User: An aspartate sits on a helix of this target, a negative charge close to threonines, leucines and a valine. The protein is a tetratricopeptide repeat-containing protein from Actinomycetes, and I have a 70-residue minibinder for it.

Target: MSEHHSDWCLRCGHNHRHGPTGDLSGAIPLFEQTLSDTVRVLSEDHPDTLTARNNLACAYQSAGDLNQAIPLFEQTLSDTVQVLGKVHPLTKAVRCAHVAACAQRAVDGPKMM

Starting binder: PSEEEAEKRKEELEKLMEKRMKEFLKKVKKEGKRLSREEFEMLMKLAPNAKDPELKKLIEEVERKYVEPQ

A model of the two together, with the target as the first chain:
């Protein structure tokens, strides 16, 4: 499963091969600030806000922080379905990324609860 | 909201995003840290239609000097 790290997902436009050493950890505050600004200016349910939430979740995943990434993907998926519908490209992208993050968590062997 | 109001909100957001990106890229230059190509591409998603000339120059310089070659 991990040997397929180079696969590019056409549905979400993300490379699903992200190890815990992706250097986006230094940029996380920028993604967080962007989401905060977007929420304040446009609202929580605006499509650009949902895009910013997905981008932040992908950044968390790339940095290996699946504990933050997965809940954000779940909330964002729910909201994109409600606001944009199941077939909207953003909804499909969030769903694909969420599936990949959950698969990554299972492979990485997080502490069992 | 009206078409005019929506356009104003979008412009305001673009300015905020460009300001934040400039601050981040200046920090990259100051610290001398290199970015992977993948990191750089993800960052560009945060300001995809950069119009500020200072930001465009900064992006170009960072890509040339501070992004790892492929």
């Amino acid at each position: 499963m991990s040997e397929h790290h180079s696969d590019w997902c056409l549905r979400c436009g993300h490379n699903h091969r992200h190890g815990p050493t992706g250097d986006l950890s230094g940029a996380i505050p920028l993604f967080e600030q962007t989401l905060s600004d977007t929420v304040r200016v446009l609202s929580e349910d605006h499509p650009d806000t949902l895009t910013a939430r997905n981008n932040l979740a992908c950044a968390y995943q790339s940095a290996g922080d699946l504990n933050q990434a997965i809940p954000l993907f779940e909330q964002t998926l729910s909201d994109t379905v409600q606001v944009l519908g199941k077939v909207h490209p953003l909804t499909k992208a969030v769903r694909c990324a969420h599936v990949a993050a959950c698969a990554q968590r299972a492979v990485d062997g997080p502490k069992m609860m | 909201p009206s078409e005019e109001e929506a356009e104003k909100r979008k412009e305001e957001l673009e300015k905020l995003m460009e300001k934040r990106m400039k601050e981040f890229l200046k920090k990259v230059k100051k610290e001398g840290k290199r970015l992977s190509r993948e990191e750089f591409e993800m960052l560009m998603k945060l300001a995809p239609n950069a119009k500020d000339p200072e930001l465009k120059k900064l992006i170009e310089e960072v890509e040339r000097k501070y992004v790892e070659p492929q």

How do they fit together?

Reply: All structures and binding outcomes here are computed estimates, and none has been measured. That aspartate is the target's Asp37, and it forms a salt bridge with the binder's Arg20. Also on the binder's first helix, Leu13 rests against target Asp37, Thr38 and Val41, Met17 against Thr34, and Met21 and Phe24 against Leu30. From the second helix, Leu43 and Leu46 meet target Phe31, while Glu39 and Met42 reach the loop at Leu24. Each variant is compared with the parent sequence, meaning the best binder so far.

User: Would you expect Leu16Tyr with Glu38Met to loosen the binder's hold?

Reply: Yes, the predicted hold loosens. Leu16 only grazes target Asp37, and tyrosine there finds no lasting contact. Glu38 has no regular partner, and methionine merely brushes target Ser62. Such marginal contacts do little to explain the decline.

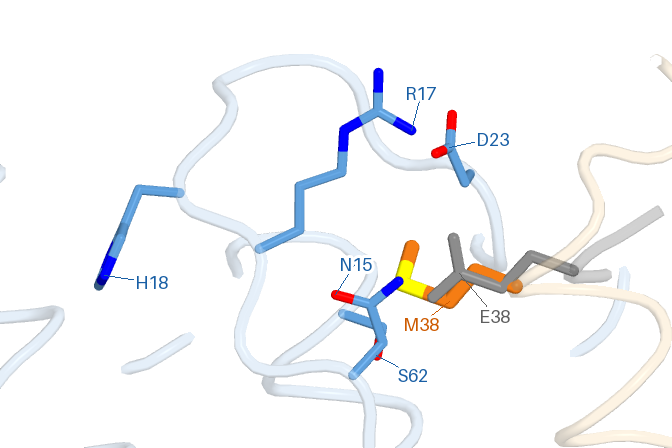
Glu38Met near target Asp23 and Ser62, with the old side chain gray, the new one orange and target residues blue. The close-ups each come from a single predicted structure, whose polar contacts are dashed; the description keeps to bonds found in a majority of the models.

User: Arg20Tyr with Lys45Gln would impair recognition of the target. True?

Reply: True, predicted recognition is severely impaired, and no reliable arrangement of the complex emerges. Arg20 lies along target Leu30 and Gln33 and pairs with Asp37, whereas Lys45 has no consistent contact. Tyrosine has no positive charge, so losing the salt bridge is the likelier cause.

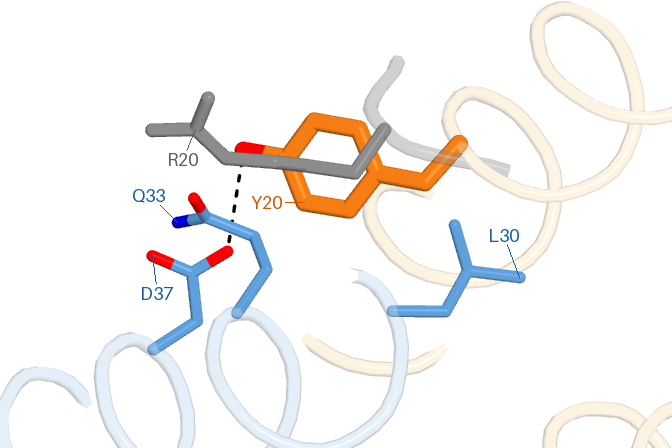
Arg20Tyr with target Leu30, Gln33 and Asp37.

User: What happens to binding when the binder carries Glu12Pro and Leu13Phe?

Reply: Binding probably deteriorates sharply, with no dependable placement on the target. Glu12 makes no lasting contact, but proline can disrupt a helix. Next door, phenylalanine may be too bulky for Leu13's place against target Asp37, Thr38 and Val41. Either could be responsible.

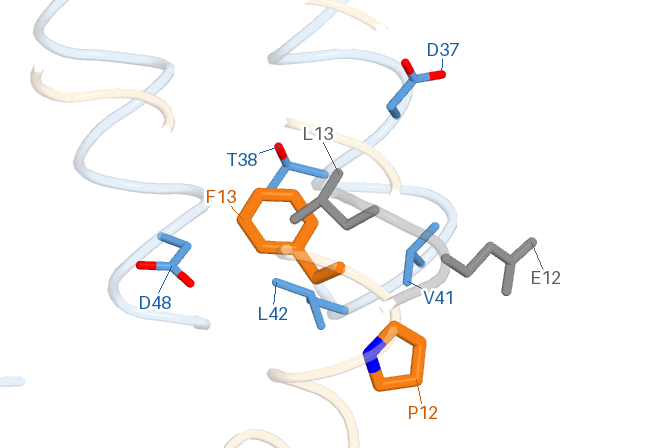
Leu13Phe and Glu12Pro with target Asp37, Thr38 and Val41.

User: After Arg20Pro, Met21Gly and Leu46Lys, does binding go down?

Reply: Yes, predicted binding goes far down, and the binder's position becomes uncertain. The variant gives up the salt bridge to target Asp37 and Met21's contact with Leu30, and both proline and glycine tend to weaken helices. It also puts a charge where Leu46 meets target Leu30, Phe31 and Thr34.

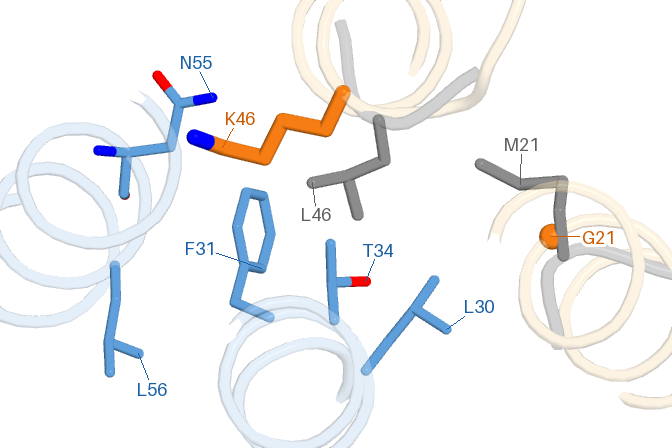
Leu46Lys and Met21Gly, laid onto the parent's pose, with target Leu30, Phe31 and Thr34.

User: Should I expect a looser hold from Glu39Asn and Leu43Arg?

Reply: Yes, the computed hold is looser. Glu39 touches target Asp23 and Leu24, and asparagine keeps only Leu24. Leu43 lies against target Phe31, but arginine meets Ala27 instead. The binder shifts, gaining contacts with target Val41 and Ser62 while Met17, Met21 and Phe24 each lose some packing. A charged side chain may be a poor substitute for leucine here.

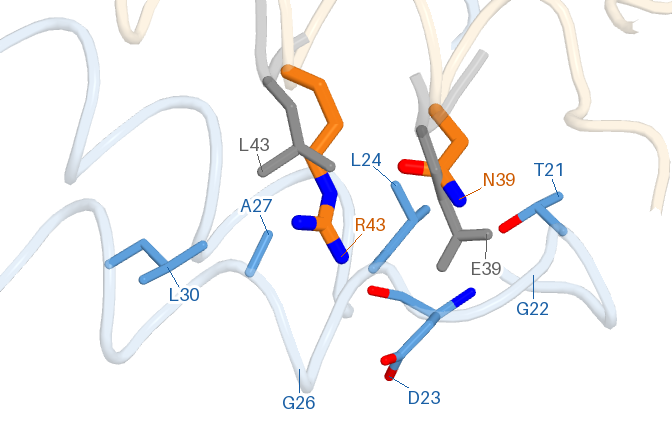
Glu39Asn and Leu43Arg with target Asp23, Leu24 and Ala27.

User: Suppose I say Met17Leu with Glu38Lys impairs recognition. Is that true?

Reply: Not true; predicted recognition improves, and this variant becomes the parent sequence. Leu17 sits against target Thr34 just as methionine does, and neither residue at binder position 38 has a regular partner. The contacts leave the gain unexplained. Leucine's lower flexibility or the reversed charge might help, but the two mutations arrive together.

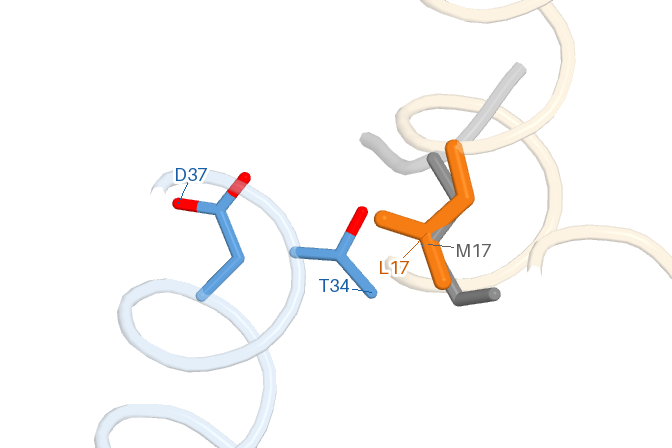
Met17Leu with target Thr34 and Asp37.

User: How does binding respond to Glu39Met, Leu43Ile and Glu68Asp?

Reply: It probably stays level, so the parent sequence remains. Position 39 moves from target Gly22 and Leu24 to Ala27 and Phe31, and Ile43 keeps leucine's contact with Phe31. Near the binder's end, Asp68 loses a faint touch on target Thr21. Met42 trades target Leu24 for Phe31, while Met21 and Lys45 lose contacts. The gains and losses may cancel.

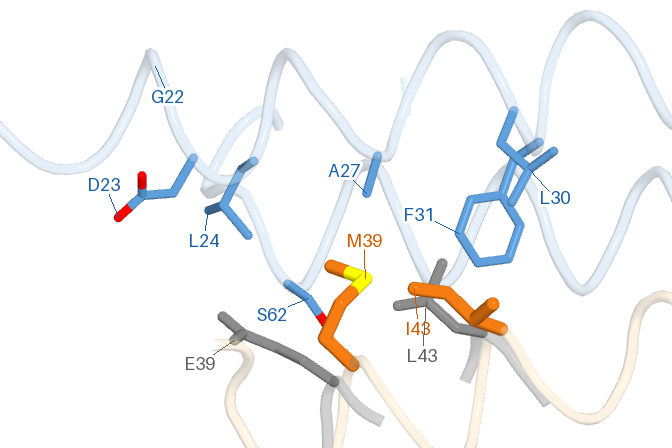
Glu39Met and Leu43Ile with target Leu24, Ala27 and Phe31.

User: With Ala6Met and Glu39Lys, does binding drop?

Reply: No, it is predicted to stay about level, and neither mutation is kept. Ala6 has no consistent contact, while methionine just reaches target Val41 and Leu42. Lys39 lies against target Asp23 and Leu24, where glutamate meets Gly22 and Leu24. That loop seems to accept either charge at this binder position.

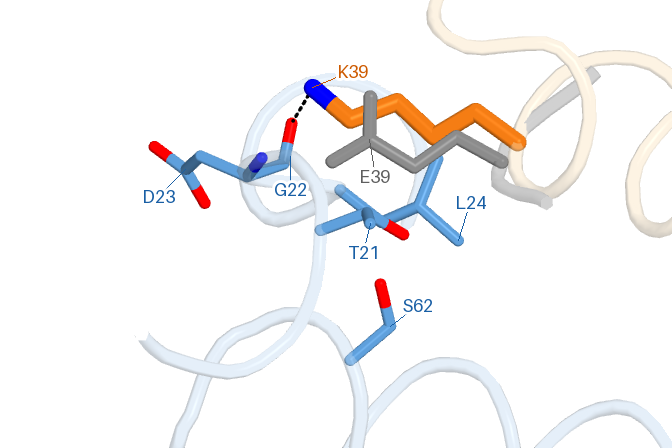
Glu39Lys with target Gly22, Asp23 and Leu24.

User: Would Ala6Leu, Lys10Arg and Leu17Met loosen the hold?

Reply: Yes, the modelled hold loosens. Leu6, like alanine, finds no partner. In the parent sequence, Lys10 pairs with target Asp48 and rests on Leu42; arginine keeps only the salt bridge. Met17 still meets target Thr34. Elsewhere, Phe24 gains target Gly26 and Lys45 loses Asn55. The decline fits a preference for leucine at binder position 17, without isolating it.

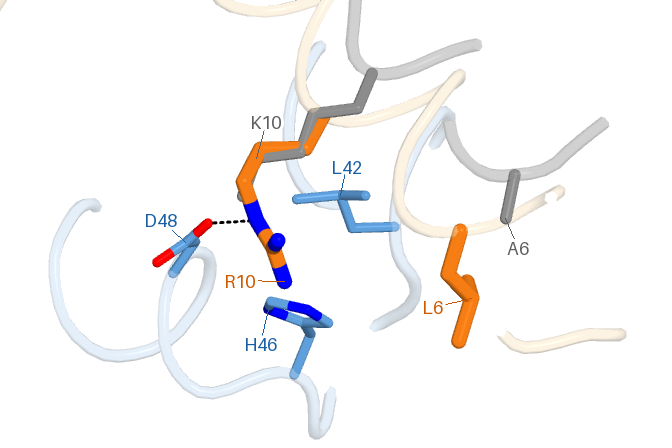
Lys10Arg and Ala6Leu with target Leu42, His46 and Asp48.

User: True or false: Ala6Glu, Glu7Lys and Lys45Ser together impair recognition.

Reply: True, recognition is predicted to suffer. Glu6 skims target Leu42 and His46, and position 7 has no stable contact before or after. Lys45 lies against target Asn55, and the short serine forms a hydrogen bond to it instead. That bond may not repay the lost packing, though the other mutations could contribute.

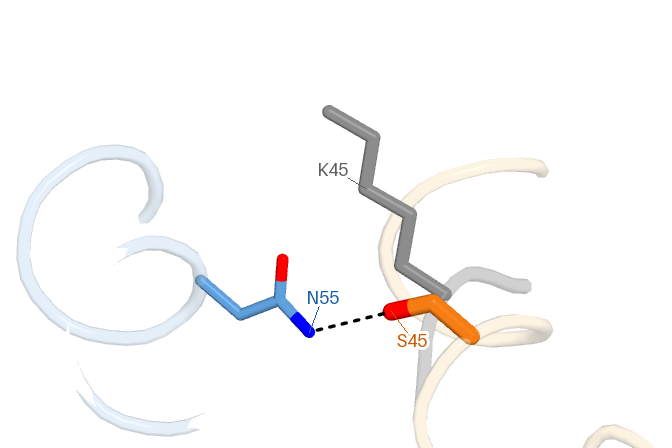
Lys45Ser with target Asn55.

User: What becomes of binding with Arg20Gly, Phe24Asn and Arg34Gln?

Reply: It probably deteriorates greatly, and no convincing complex forms in the prediction. Glycine removes the side chain that pairs with target Asp37, and small, polar asparagine replaces the ring covering target Ala27 and Leu30. The binder's Arg34, in a loop, only grazes target Thr21 and Gly22, so the first two mutations are the stronger suspects.

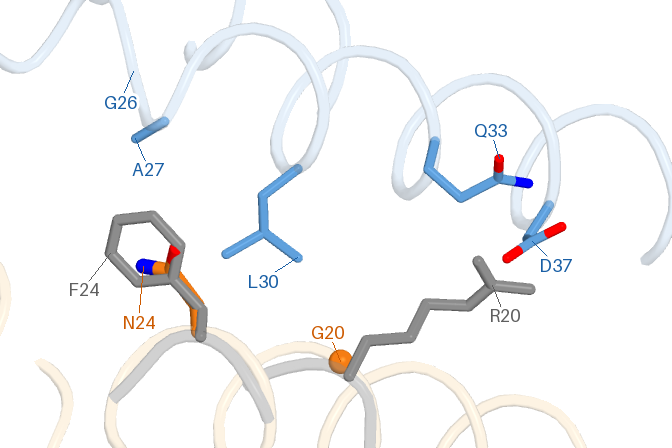
Phe24Asn and Arg20Gly, laid onto the parent's pose, with target Ala27, Leu30 and Asp37.

User: Does binding go down after Arg20Tyr and Lys45Tyr?

Reply: Yes, computed binding goes down a long way. Tyr20 lies against target Leu30, Gln33 and Asp37 and forms hydrogen bonds to the last two, but arginine's salt bridge is gone. Tyr45 keeps lysine's contact with target Asn55, while Met21 loses Leu30 and Met42 loses Ser62. This suggests that neutral hydrogen bonds cannot replace the charge pair at Asp37.

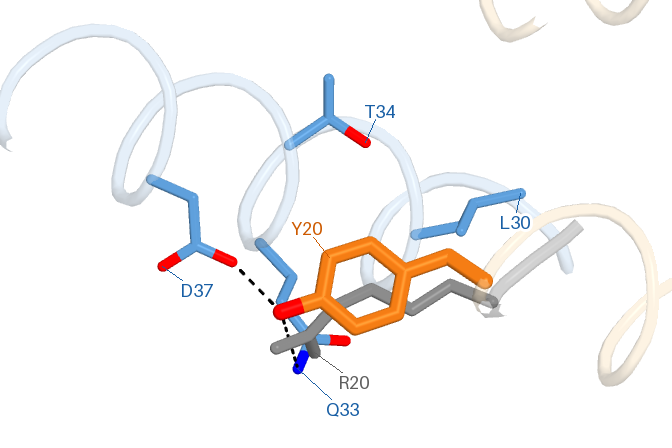
Arg20Tyr with target Leu30, Gln33 and Asp37.

User: Would you expect Arg20Leu with Glu68Pro to loosen the hold?

Reply: Yes, the predicted hold is far looser, and the binder has no well-defined position. Glu68 is a loop residue only faintly touching target Thr21. Leucine at position 20 suits a helix but offers no charge to target Asp37, which again points to the salt bridge.

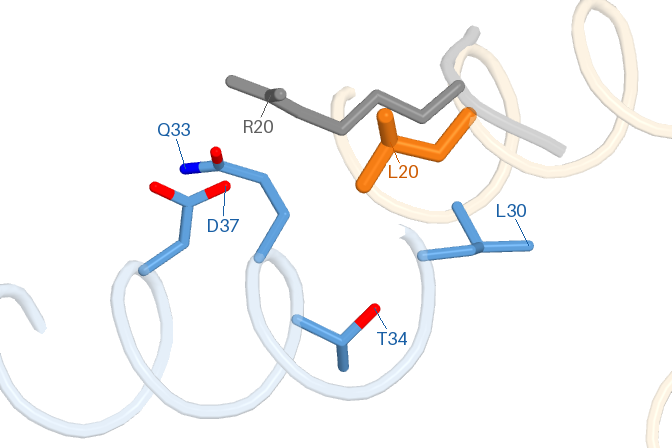
Arg20Leu, laid onto the parent's pose, with target Gln33 and Asp37.

User: Met21Trp with Phe24Tyr would impair recognition. Is that so?

Reply: It is; modelled recognition is badly impaired. Trp21 still meets target Leu30, and Tyr24 still covers Ala27 and Leu30. Elsewhere, Leu46 loses target Leu30 and Met42 loses Ser62, both gain Asn55, and the binder's Lys33 pairs with target Asp23. Perhaps the larger side chains crowd Leu30 and disturb the second helix's seating.

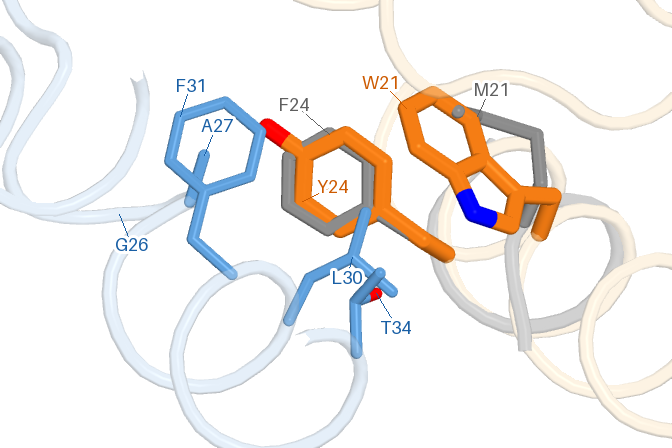
Phe24Tyr and Met21Trp, with the old binder laid onto the new pose, beside target Ala27 and Leu30.

User: What happens to binding if the binder has Leu13His and Glu39Arg?

Reply: It probably falls steeply, leaving no trustworthy model of the complex. Leu13 nestles against target Asp37, Thr38, Val41 and Leu42, where a flat, polar histidine may fit poorly. Glu39 lies by target Gly22 and Leu24. Since an earlier variant tolerates lysine at position 39, the histidine is the likelier cause.

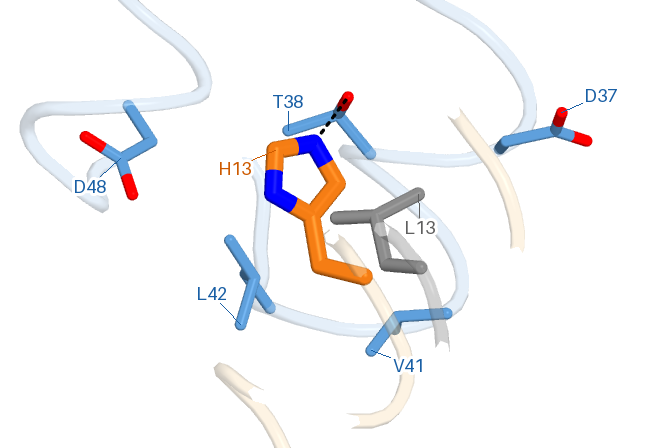
Leu13His with target Thr38, Val41 and Leu42.

User: After Leu43Val and Leu46Trp, is binding lower?

Reply: Yes, predicted binding is much lower. Val43 keeps target Phe31 and adds Leu30. Trp46 keeps target Phe31 and Thr34, gives up Leu30, and extends to Ala52, Asn55 and Leu56. Met42 exchanges target Ser62 for Phe31. Touching more of the target need not mean fitting it better, and the big ring may be too large for this spot.

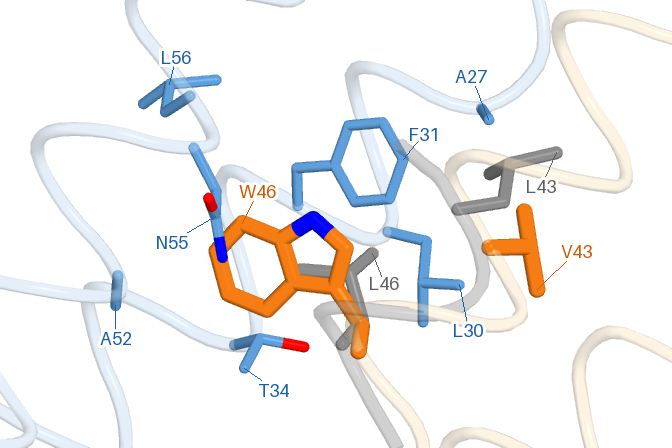
Leu46Trp and Leu43Val with target Leu30, Phe31, Thr34 and Asn55.

User: Do you expect the hold to loosen with Leu16Ile, Phe24Trp and Leu46Lys?

Reply: Yes, it is expected to loosen greatly. Ile16 keeps its contact with target Asp37, and Trp24 keeps Ala27 and Leu30. Lys46 stays by target Phe31 but leaves Leu30 and Thr34 and forms a hydrogen bond to Asn55. Met42 and Lys45 lose contacts, and the binder's Arg20 comes close to the like-charged target Arg40. Lysine plausibly turns away from the nonpolar surface that leucine covers, though tryptophan's bulk may also matter.

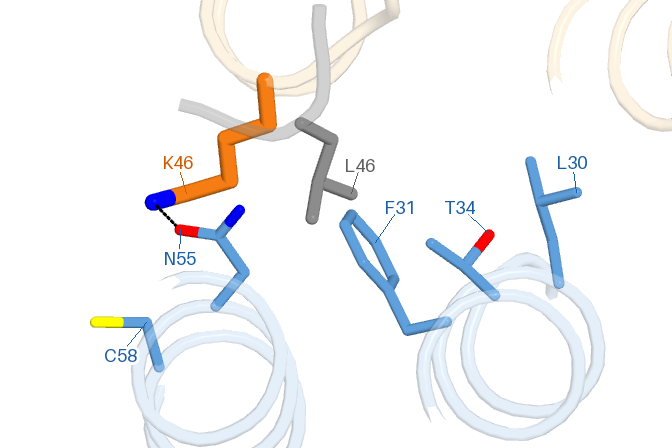
Leu46Lys with target Leu30, Phe31, Thr34 and Asn55.

User: Ala6Met, Glu7Lys and Leu46Ile would impair recognition. True?

Reply: Not true; predicted recognition improves, and all three mutations enter the parent sequence. Met6 rests on target Leu42, Lys7 has no regular partner, and the binder's Arg9 now meets target Val41. Ile46 keeps leucine's contacts with target Leu30, Phe31 and Thr34, offering the same size and nonpolar character in another shape. Ala6Met and Glu7Lys each appear in an earlier variant without a gain, which hints at the isoleucine or the combination.

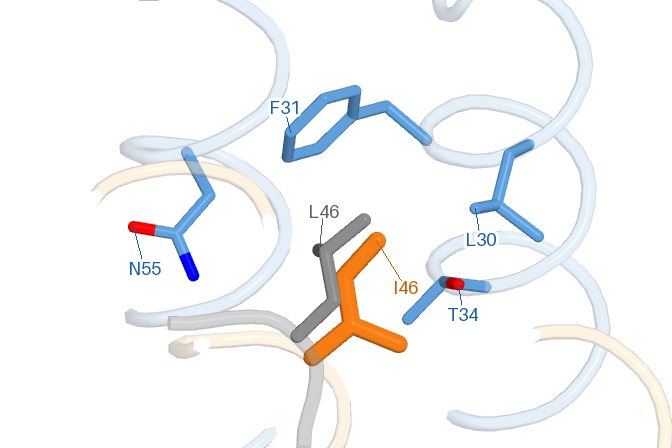
Leu46Ile with target Leu30, Phe31 and Thr34.

User: Which binder is best overall?

Reply: That last variant, which carries Ala6Met, Glu7Lys, Met17Leu, Glu38Lys and Leu46Ile. It is predicted to bind far better than the starting binder, and its interface is modelled with confidence.

Final binder: PSEEEMKKRKEELEKLLEKRMKEFLKKVKKEGKRLSRKEFEMLMKIAPNAKDPELKKLIEEVERKYVEPQ

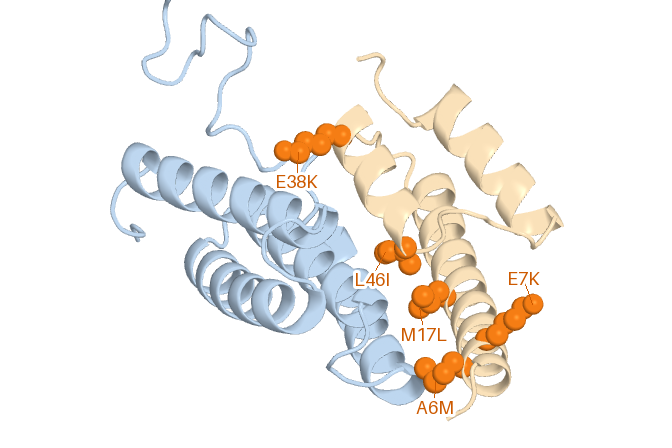
The final complex, with the target pale blue, the binder pale orange and the side chains that differ from the start as orange spheres.

User: So what does this target want from a binder?

Reply: The predictions favor a nonpolar strip supported by charge pairs. On the binder's first helix, that means arginine at position 20 for target Asp37, lysine at 10 for Asp48, and leucines at 13 and 17 along the surface from Thr34 to Leu42. Methionine at 21 and phenylalanine at 24 cover target Leu30. On the second helix, they favor medium-sized aliphatic side chains against target Phe31, with leucine or isoleucine at 43 and isoleucine at 46, flanked by Met42 and Lys45. Position 39 appears more permissive, accepting glutamate, methionine or lysine.

They disfavor replacing Arg20, putting proline or glycine into the first helix, adding larger rings at 13, 21, 24 or 46, and placing polar or charged side chains at 13, 24, 43 or 46. Because every variant combines mutations, these preferences are inferences, and the best supported is keeping the arginine opposite target Asp37.